Q: The target is the Nop domain of nucleolar protein 56 from Schizosaccharomyces pombe: VAPNLAELIGEMVGARLISHAGSLTNLSKCPASTVQILGAEKALFRALKTRGNTPKYGIIYHSSFIGKAGAKNKGRISRFLANKCSIASRIDNFSDAPTTAFGQVLRRQVEERLNFFDT

The starting binder is a nanobody: QVQLQESGGGLVQPGGSLRLSCAASGFTIDSYMMSWVRQAPGEGREWVSSIAAGIDRRWYADSVKGRFTIARDNVKNTLYLLMDSLKSDDTAVYYCAKTSVEYDDDPEVYWGQGTQVTVSS

Structure prediction before any mutation:
Amino acid sequence: VAPNLAELIGEMVGARLISHAGSLTNLSKCPASTVQILGAEKALFRALKTRGNTPKYGIIYHSSFIGKAGAKNKGRISRFLANKCSIASRIDNFSDAPTTAFGQVLRRQVEERLNFFDT
Amino acid sequence: QVQLQESGGGLVQPGGSLRLSCAASGFTIDSYMMSWVRQAPGEGREWVSSIAAGIDRRWYADSVKGRFTIARDNVKNTLYLLMDSLKSDDTAVYYCAKTSVEYDDDPEVYWGQGTQVTVSS
């Protein structure tokens, strides 16, 4: 299980991210741009066909953070959140001791970034 | 600056094979989702295959699954499309694409110039 990832983005969303990456080890290797669109691959492929907009998010849409952001900032917060998910997954992948302490810090950072964009 | 240069296209008989190359400069190929997209004469674009940044996750259109293989060589910074069992329906210009996710400040997709593949008897 990935306690810091779960603390950051929720247990269900975290498990889905791991599943789409194939493993926690794989997720820990994903750059933010990959984490951002996990689960939205069909929409991305359609955009390549039609020259439409690429998706701003996939599975991470189901976190409360994306819904809290204003429309023009959803892409920015999605990249920021994806980066924190990548960091959390690396900590969980290489950690010997179960803890949520890093996930709590990462969640606060996302919340502070959301507040910054709203001001 | 981002540049993508496709090569390896040509004329081949049905059932034949080709390897397309896409030499990338201005970025590290392993850091972005890379894709192949093709366009036949008089038709719209068709997504062919993609490979994820950083990990070994690959996707193929149903029309090419089992026949085409996408791969990258991080040392040469080059994307490949290995095409086997070619059919006349595979005749198209093949484009390499570098994909970023949409966001306010960045370009989303960079395209190469394309390389022509012709499958005819």

Where do they meet?

A: On a largely helical surface. Binder M33, W47, W59, V109 and W111 cover the target's hydrophobic L44, F45 and L48. CDR2 also reaches target H20, N26 and T34, while CDR3 approaches the basic K56, R76 and R79. Numbering runs sequentially along each chain, without an antibody scheme. All structures and binding outcomes here are computed, not measured.

Q: Would you expect D104W/D105E to destabilise the complex?

A: Yes, it is likely destabilised slightly. Neither CDR3 aspartate has a steady partner on the target. The variant adds a bulky ring and lengthens an acid, but it cannot be placed reliably, so contacts don't explain the dip. The start remains the running best.

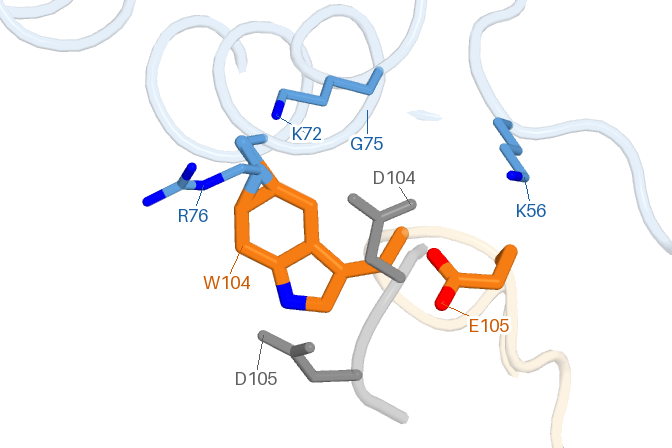
D104W/D105E is shown with target K56, K72, G75 and R76, with old side chains in gray, new ones in orange and target residues in blue. Dashes in these pictures mark polar contacts in a single prediction; the text goes by what most predictions agree on, which may be fewer bonds.

Q: True or false: A53H/D104G would boost affinity.

A: False; predicted affinity goes down, and the start is kept. Binder A53 in CDR2 rests against target P31 and hydrogen bonds through its backbone to target T34. Histidine may crowd that spot, and glycine may loosen CDR3, but there is no dependable pose to check either idea.

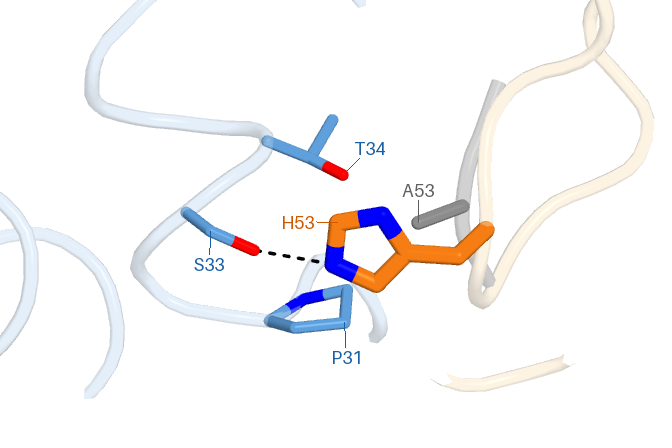
A53H is shown with target P31, S33 and T34.

Q: Does M33W/R57N compromise binding relative to the running best?

A: No, it's a predicted improvement and becomes the running best. In CDR1, M33 touches target L44; tryptophan keeps that contact, extends to target I37 and E41, and hydrogen bonds to T34. In CDR2, asparagine bonds to the backbone of target H20 just as arginine does. Elsewhere, binder R45 leaves target K49. Broader coverage from position 33 is a plausible cause, though neither substitution is tested alone.

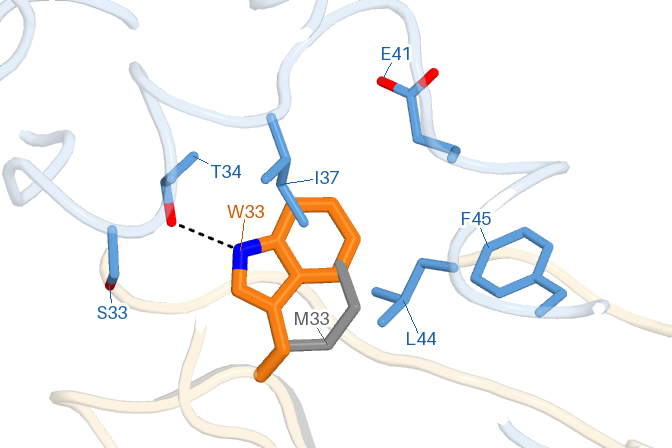
M33W is shown with target T34, I37, E41 and L44.

Q: Characterise the binding outcome of S31Y/W33L/A52L/D105G.

A: Binding is predicted to improve, and all four carry forward. In CDR1, S31 only grazes the target, whereas tyrosine lies against target N26, K29 and C30, its backbone bonding to T34. Binder L33 meets target E41, L44 and F45, so that patch accepts a smaller hydrophobe. Position 52 in CDR2 stays peripheral, and G105 in CDR3 gains a backbone hydrogen bond to target R79.

The pose also shifts: binder A53 releases target P31 and T34, while binder Y32 picks up P31. The gain may belong to this whole rearrangement.

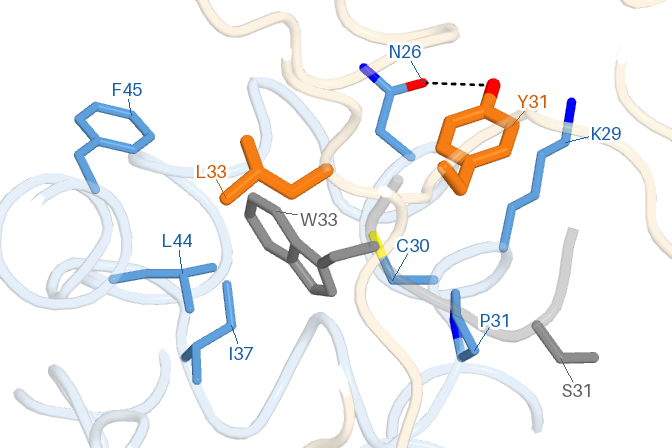
W33L and S31Y are shown with target N26, K29, C30, L44 and F45.

Q: Does P107S/V109Y retain, exceed or fall short of the running best's binding?

A: It roughly retains it in the predictions and is not adopted. In CDR3, P107 skims target T54, while serine settles against it with a backbone hydrogen bond. Tyrosine at 109 covers target L48, as valine does. Binder V101 gains target L44, but binder R45 loses target R51, so gains and losses may cancel.

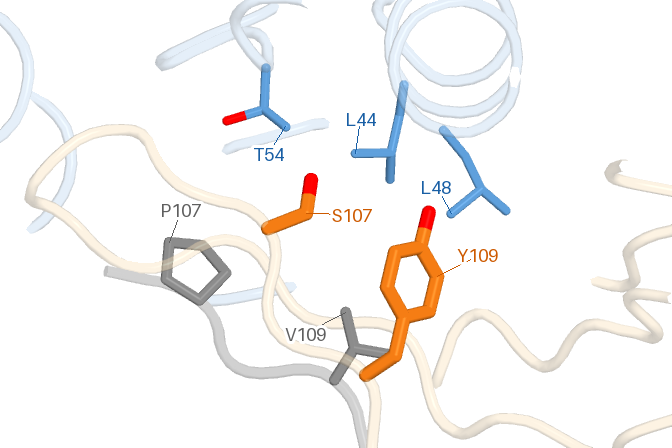
P107S/V109Y is shown with target L44, L48 and T54, the old binder laid onto the new pose.

Q: Would you expect I55L/W59N to destabilise the complex?

A: Yes, it is likely destabilised severely, so the running best stands. In CDR2, I55 touches target A21 and N26, and W59 lies against target E41 and F45. The variant has no trustworthy pose. Leucine mainly changes shape, while asparagine removes a broad aromatic face, making W59N the likelier culprit on chemical grounds.

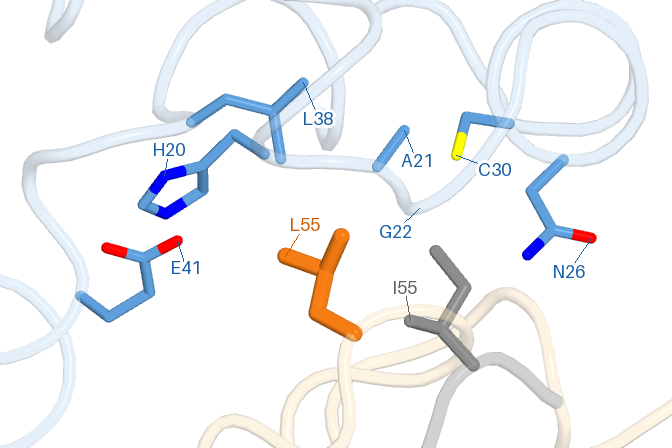
I55L is shown with target H20, A21, N26 and L38.

Q: True or false: W59K/V101L would boost affinity.

A: False; modelled affinity drops sharply, and neither is kept. Lysine puts a flexible, charged chain in place of the ring beside target F45, and any attraction to target E41 apparently fails to compensate. However, V101 in CDR3 touches target S33 and R79, and leucine might fit poorly there. With the new pose uncertain, either could contribute.

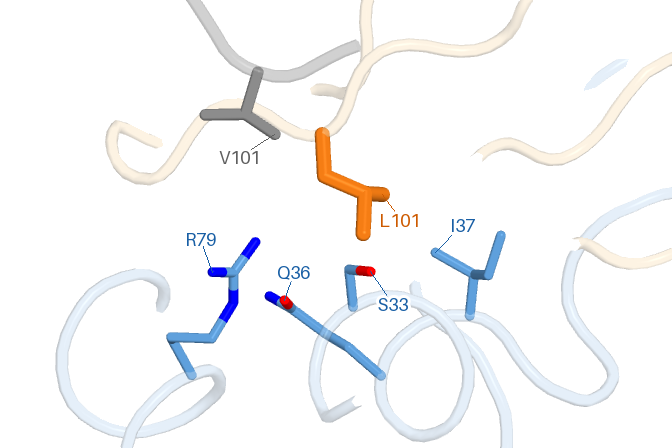
V101L is shown with target S33, Q36, I37 and R79, the old binder laid onto the new pose.

Q: Does Y31Q/P107N compromise binding?

A: Yes, predicted binding suffers greatly, and the variant is dropped. Glutamine removes the ring lying along target N26, K29 and C30. Binder P107 makes little contact, but proline restricts the backbone and may help shape CDR3. No reliable pose emerges to separate those possibilities.

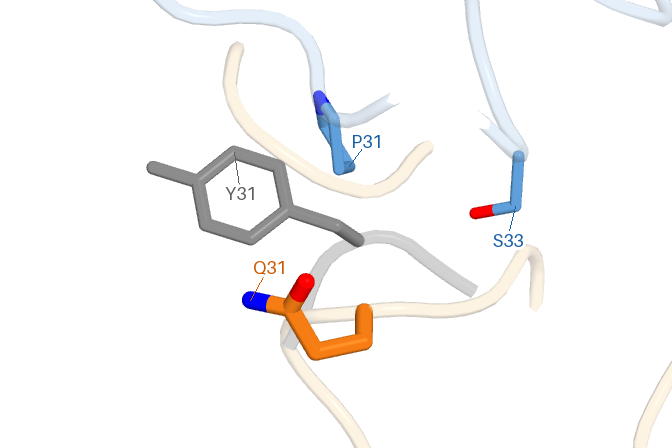
Y31Q is shown with target P31 and S33, the old binder laid onto the new pose.

Q: How would you characterise the outcome of Y31I/N57S?

A: Binding is predicted to be heavily impaired, leaving the running best in place. Binder N57 only brushes target H20 in the running best, so suspicion falls on losing Y31's contacts around target K29. Hydrophobicity alone may not be enough there, although this variant also lacks a convincing pose and serine could share the blame.

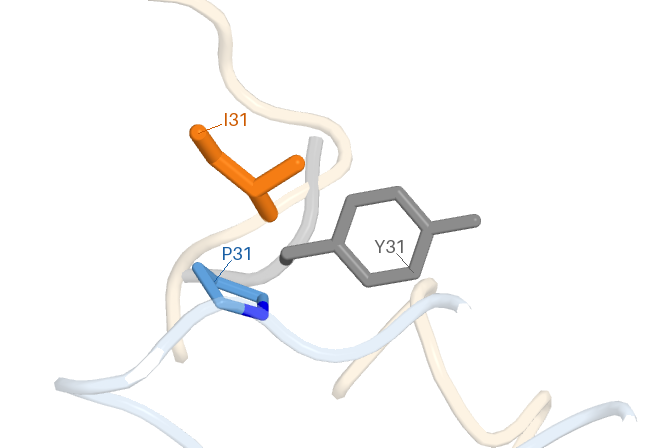
Y31I is shown with target P31, the old binder laid onto the new pose.

Q: Determine whether L33F/P107G retains, exceeds or falls short of the running best's binding.

A: It is expected to retain it, and the running best stays. Phenylalanine keeps leucine's contacts with target E41, L44 and F45 and adds T34 and I37. Glycine at 107 gives up proline's faint contacts. Position 33 seems to accommodate several hydrophobic shapes; the extra coverage either adds little or is offset, perhaps by a looser CDR3.

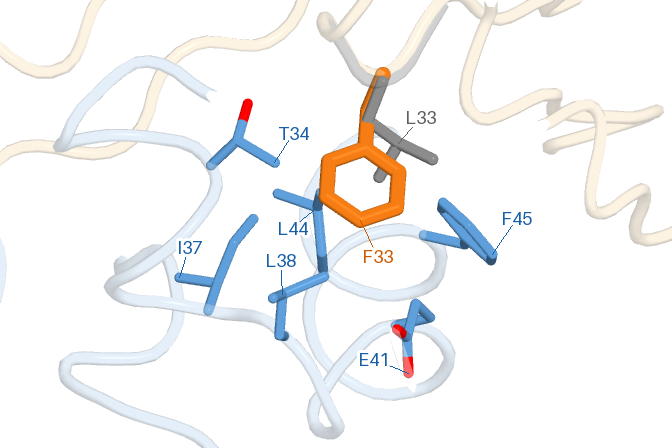
L33F is shown with target T34, I37, E41, L44 and F45.

Q: Would you expect E102N/Y103P to destabilise the complex?

A: No, it is likely stabilised, and this becomes the running best. Before the substitutions, E102 in CDR3 has no lasting contact and Y103 scarcely reaches target R79. Afterwards, N102 makes a backbone hydrogen bond to R79 and P103 rests against it. Binder T99 also gains target L48, and binder P107 gains target L44, though binder V37 leaves L48. Proline may steady a loop shape that suits this surface, but the pair shares the credit.

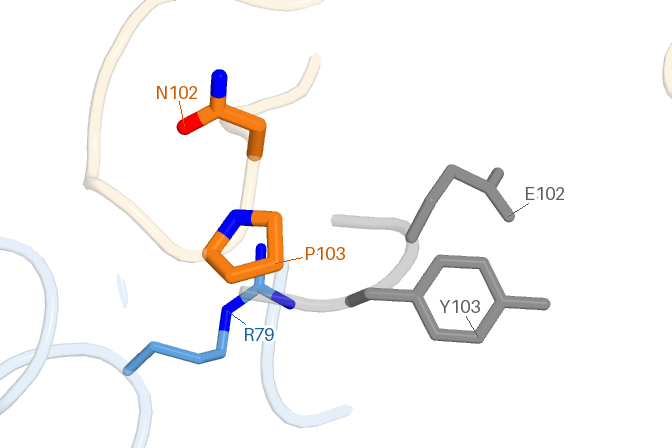
E102N/Y103P is shown with target R79, the old binder laid onto the new pose.

Q: True or false: N102D/G105Y would boost affinity.

A: False; computed affinity falls steeply, so both are discarded. An acid near target R79 sounds attractive, yet D102 simply keeps the existing backbone bond. Y105 also bonds to R79 through its backbone, where G105 in the running best only skirts the target. Elsewhere, binder L33 trades target F45 for L44, and binder N57 loses its bond to target H20. Replacing glycine may strain the loop, but the contacts don't clearly explain so large a fall.

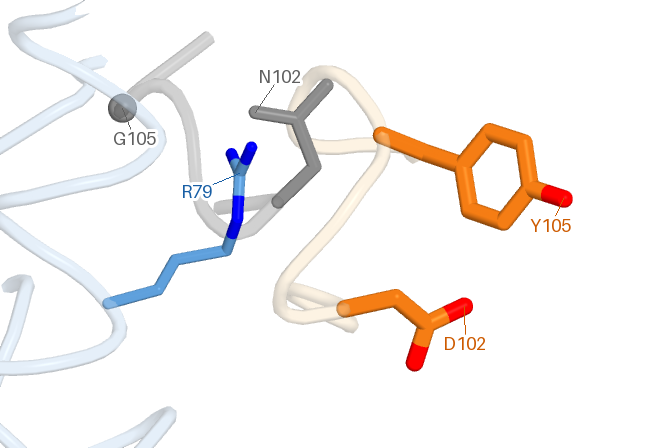
N102D/G105Y is shown with target R79, the old binder laid onto the new pose.

Q: Does Y31T/I55T/T99W/V109P compromise binding relative to the running best?

A: No, it's predicted to roughly match it, without replacing it. Binder T31 keeps target K29 and the backbone bond to T34 but gives up N26 and C30. Binder T55 keeps target A21 and loses N26. In CDR3, W99 covers target L44 and L48 as threonine does, while P109 largely withdraws from L48. New contacts, including binder L52 with target L38, may compensate. Tyrosine at 31 is therefore replaceable, at least in this combination.

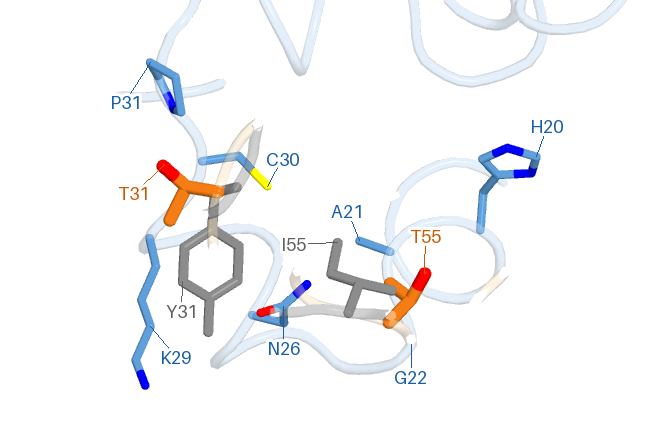
Y31T and I55T are shown with target A21, N26, K29 and C30.

Q: Characterise the binding outcome of I55T/T99L.

A: Predicted binding is essentially unchanged, and neither carries forward. This time binder T55 keeps target N26 and loses A21, while leucine at 99 keeps target L44 and exchanges L48 for F45. The pose shifts, with binder S35 and V37 taking over from L33 and S50 against target F45. That ring stays covered, which may explain the tolerance.

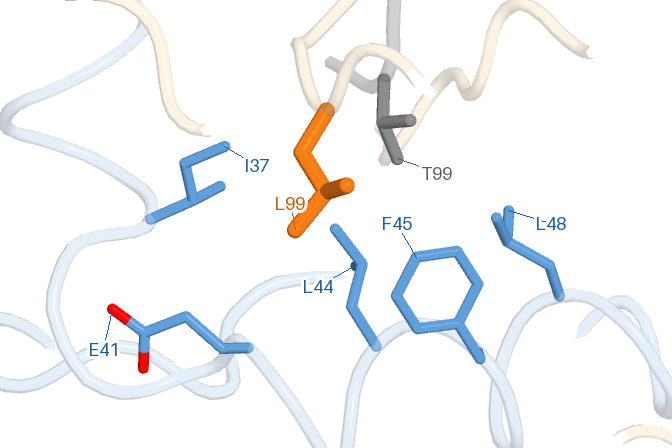
T99L is shown with target I37, E41, L44, F45 and L48.

Q: Does S35L/W59Q/N102E/P107I retain, exceed or fall short of the running best's binding?

A: It is predicted to fall far short and is set aside. Position 35 in CDR1, previously marginal, now touches target F45. Isoleucine at 107 trades target L44 for Q36, I37 and a backbone bond to T54. However, binder Q59 keeps target F45 but loses E41, and binder E102 loses the backbone bond to target R79. Those losses may outweigh the gains, though no substitution is isolated.

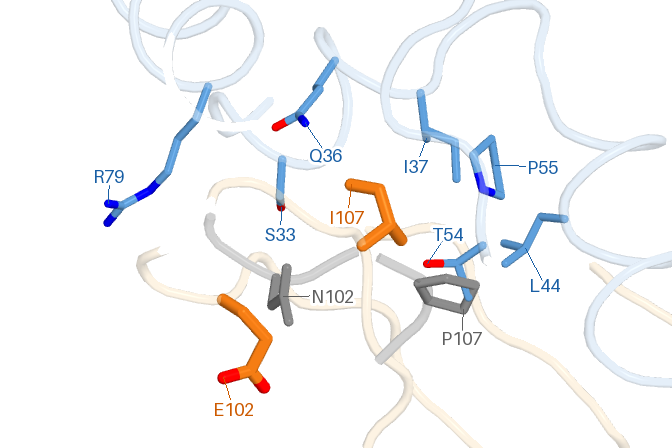
P107I and N102E are shown with target Q36, I37, L44, T54 and R79.

Q: Which design ranks highest overall?

A: The one carrying S31Y/M33L/A52L/R57N/E102N/Y103P/D105G. It is predicted to bind far better than the start, with moderate confidence in the modelled interface.

Its sequence is: QVQLQESGGGLVQPGGSLRLSCAASGFTIDYYLMSWVRQAPGEGREWVSSILAGIDNRWYADSVKGRFTIARDNVKNTLYLLMDSLKSDDTAVYYCAKTSVNPDGDPEVYWGQGTQVTVSS

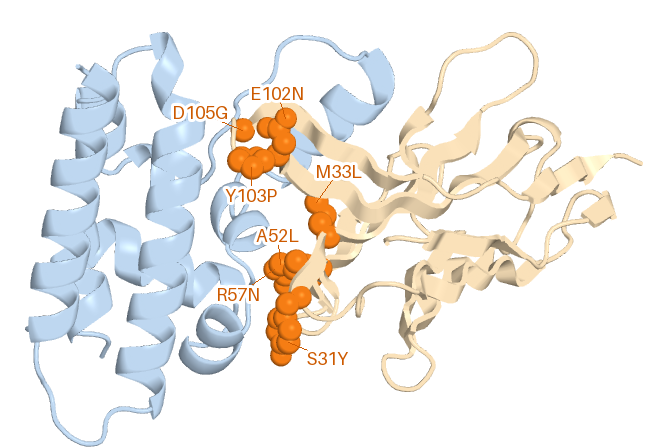
The whole final complex is shown with the target in pale blue, the binder in pale orange and side chains that differ from the start as orange spheres.

Q: What does this target want from a binder?

A: The predictions favor mostly hydrophobic cover over target L44, F45 and L48, supplied by binder L33, W47, W59, T99, P107, V109 and W111. Position 33 accepts leucine or an aromatic ring, and 99 tolerates larger hydrophobes. Tryptophan looks worth keeping at 59: every variant with a polar or charged replacement ranks far worse, although each has other substitutions.

Around target N26, K29 and C30, they favor tyrosine at binder 31, with its backbone bonded to target T34. Threonine is tolerated in one combination, while the glutamine and isoleucine variants fare badly. Nearby, binder 55 takes isoleucine or threonine, and N57 offers a hydrogen bond to the backbone of target H20.

At target R79, they favor backbone hydrogen bonds and close packing from binder V101, N102 and P103, with glycine at 105, while binder D106 forms a salt bridge with target K56. They argue against an acid at 102 chosen merely because the surface is basic, and against extra bulk at 53 or 105, with the caution that all of these come from combined substitutions.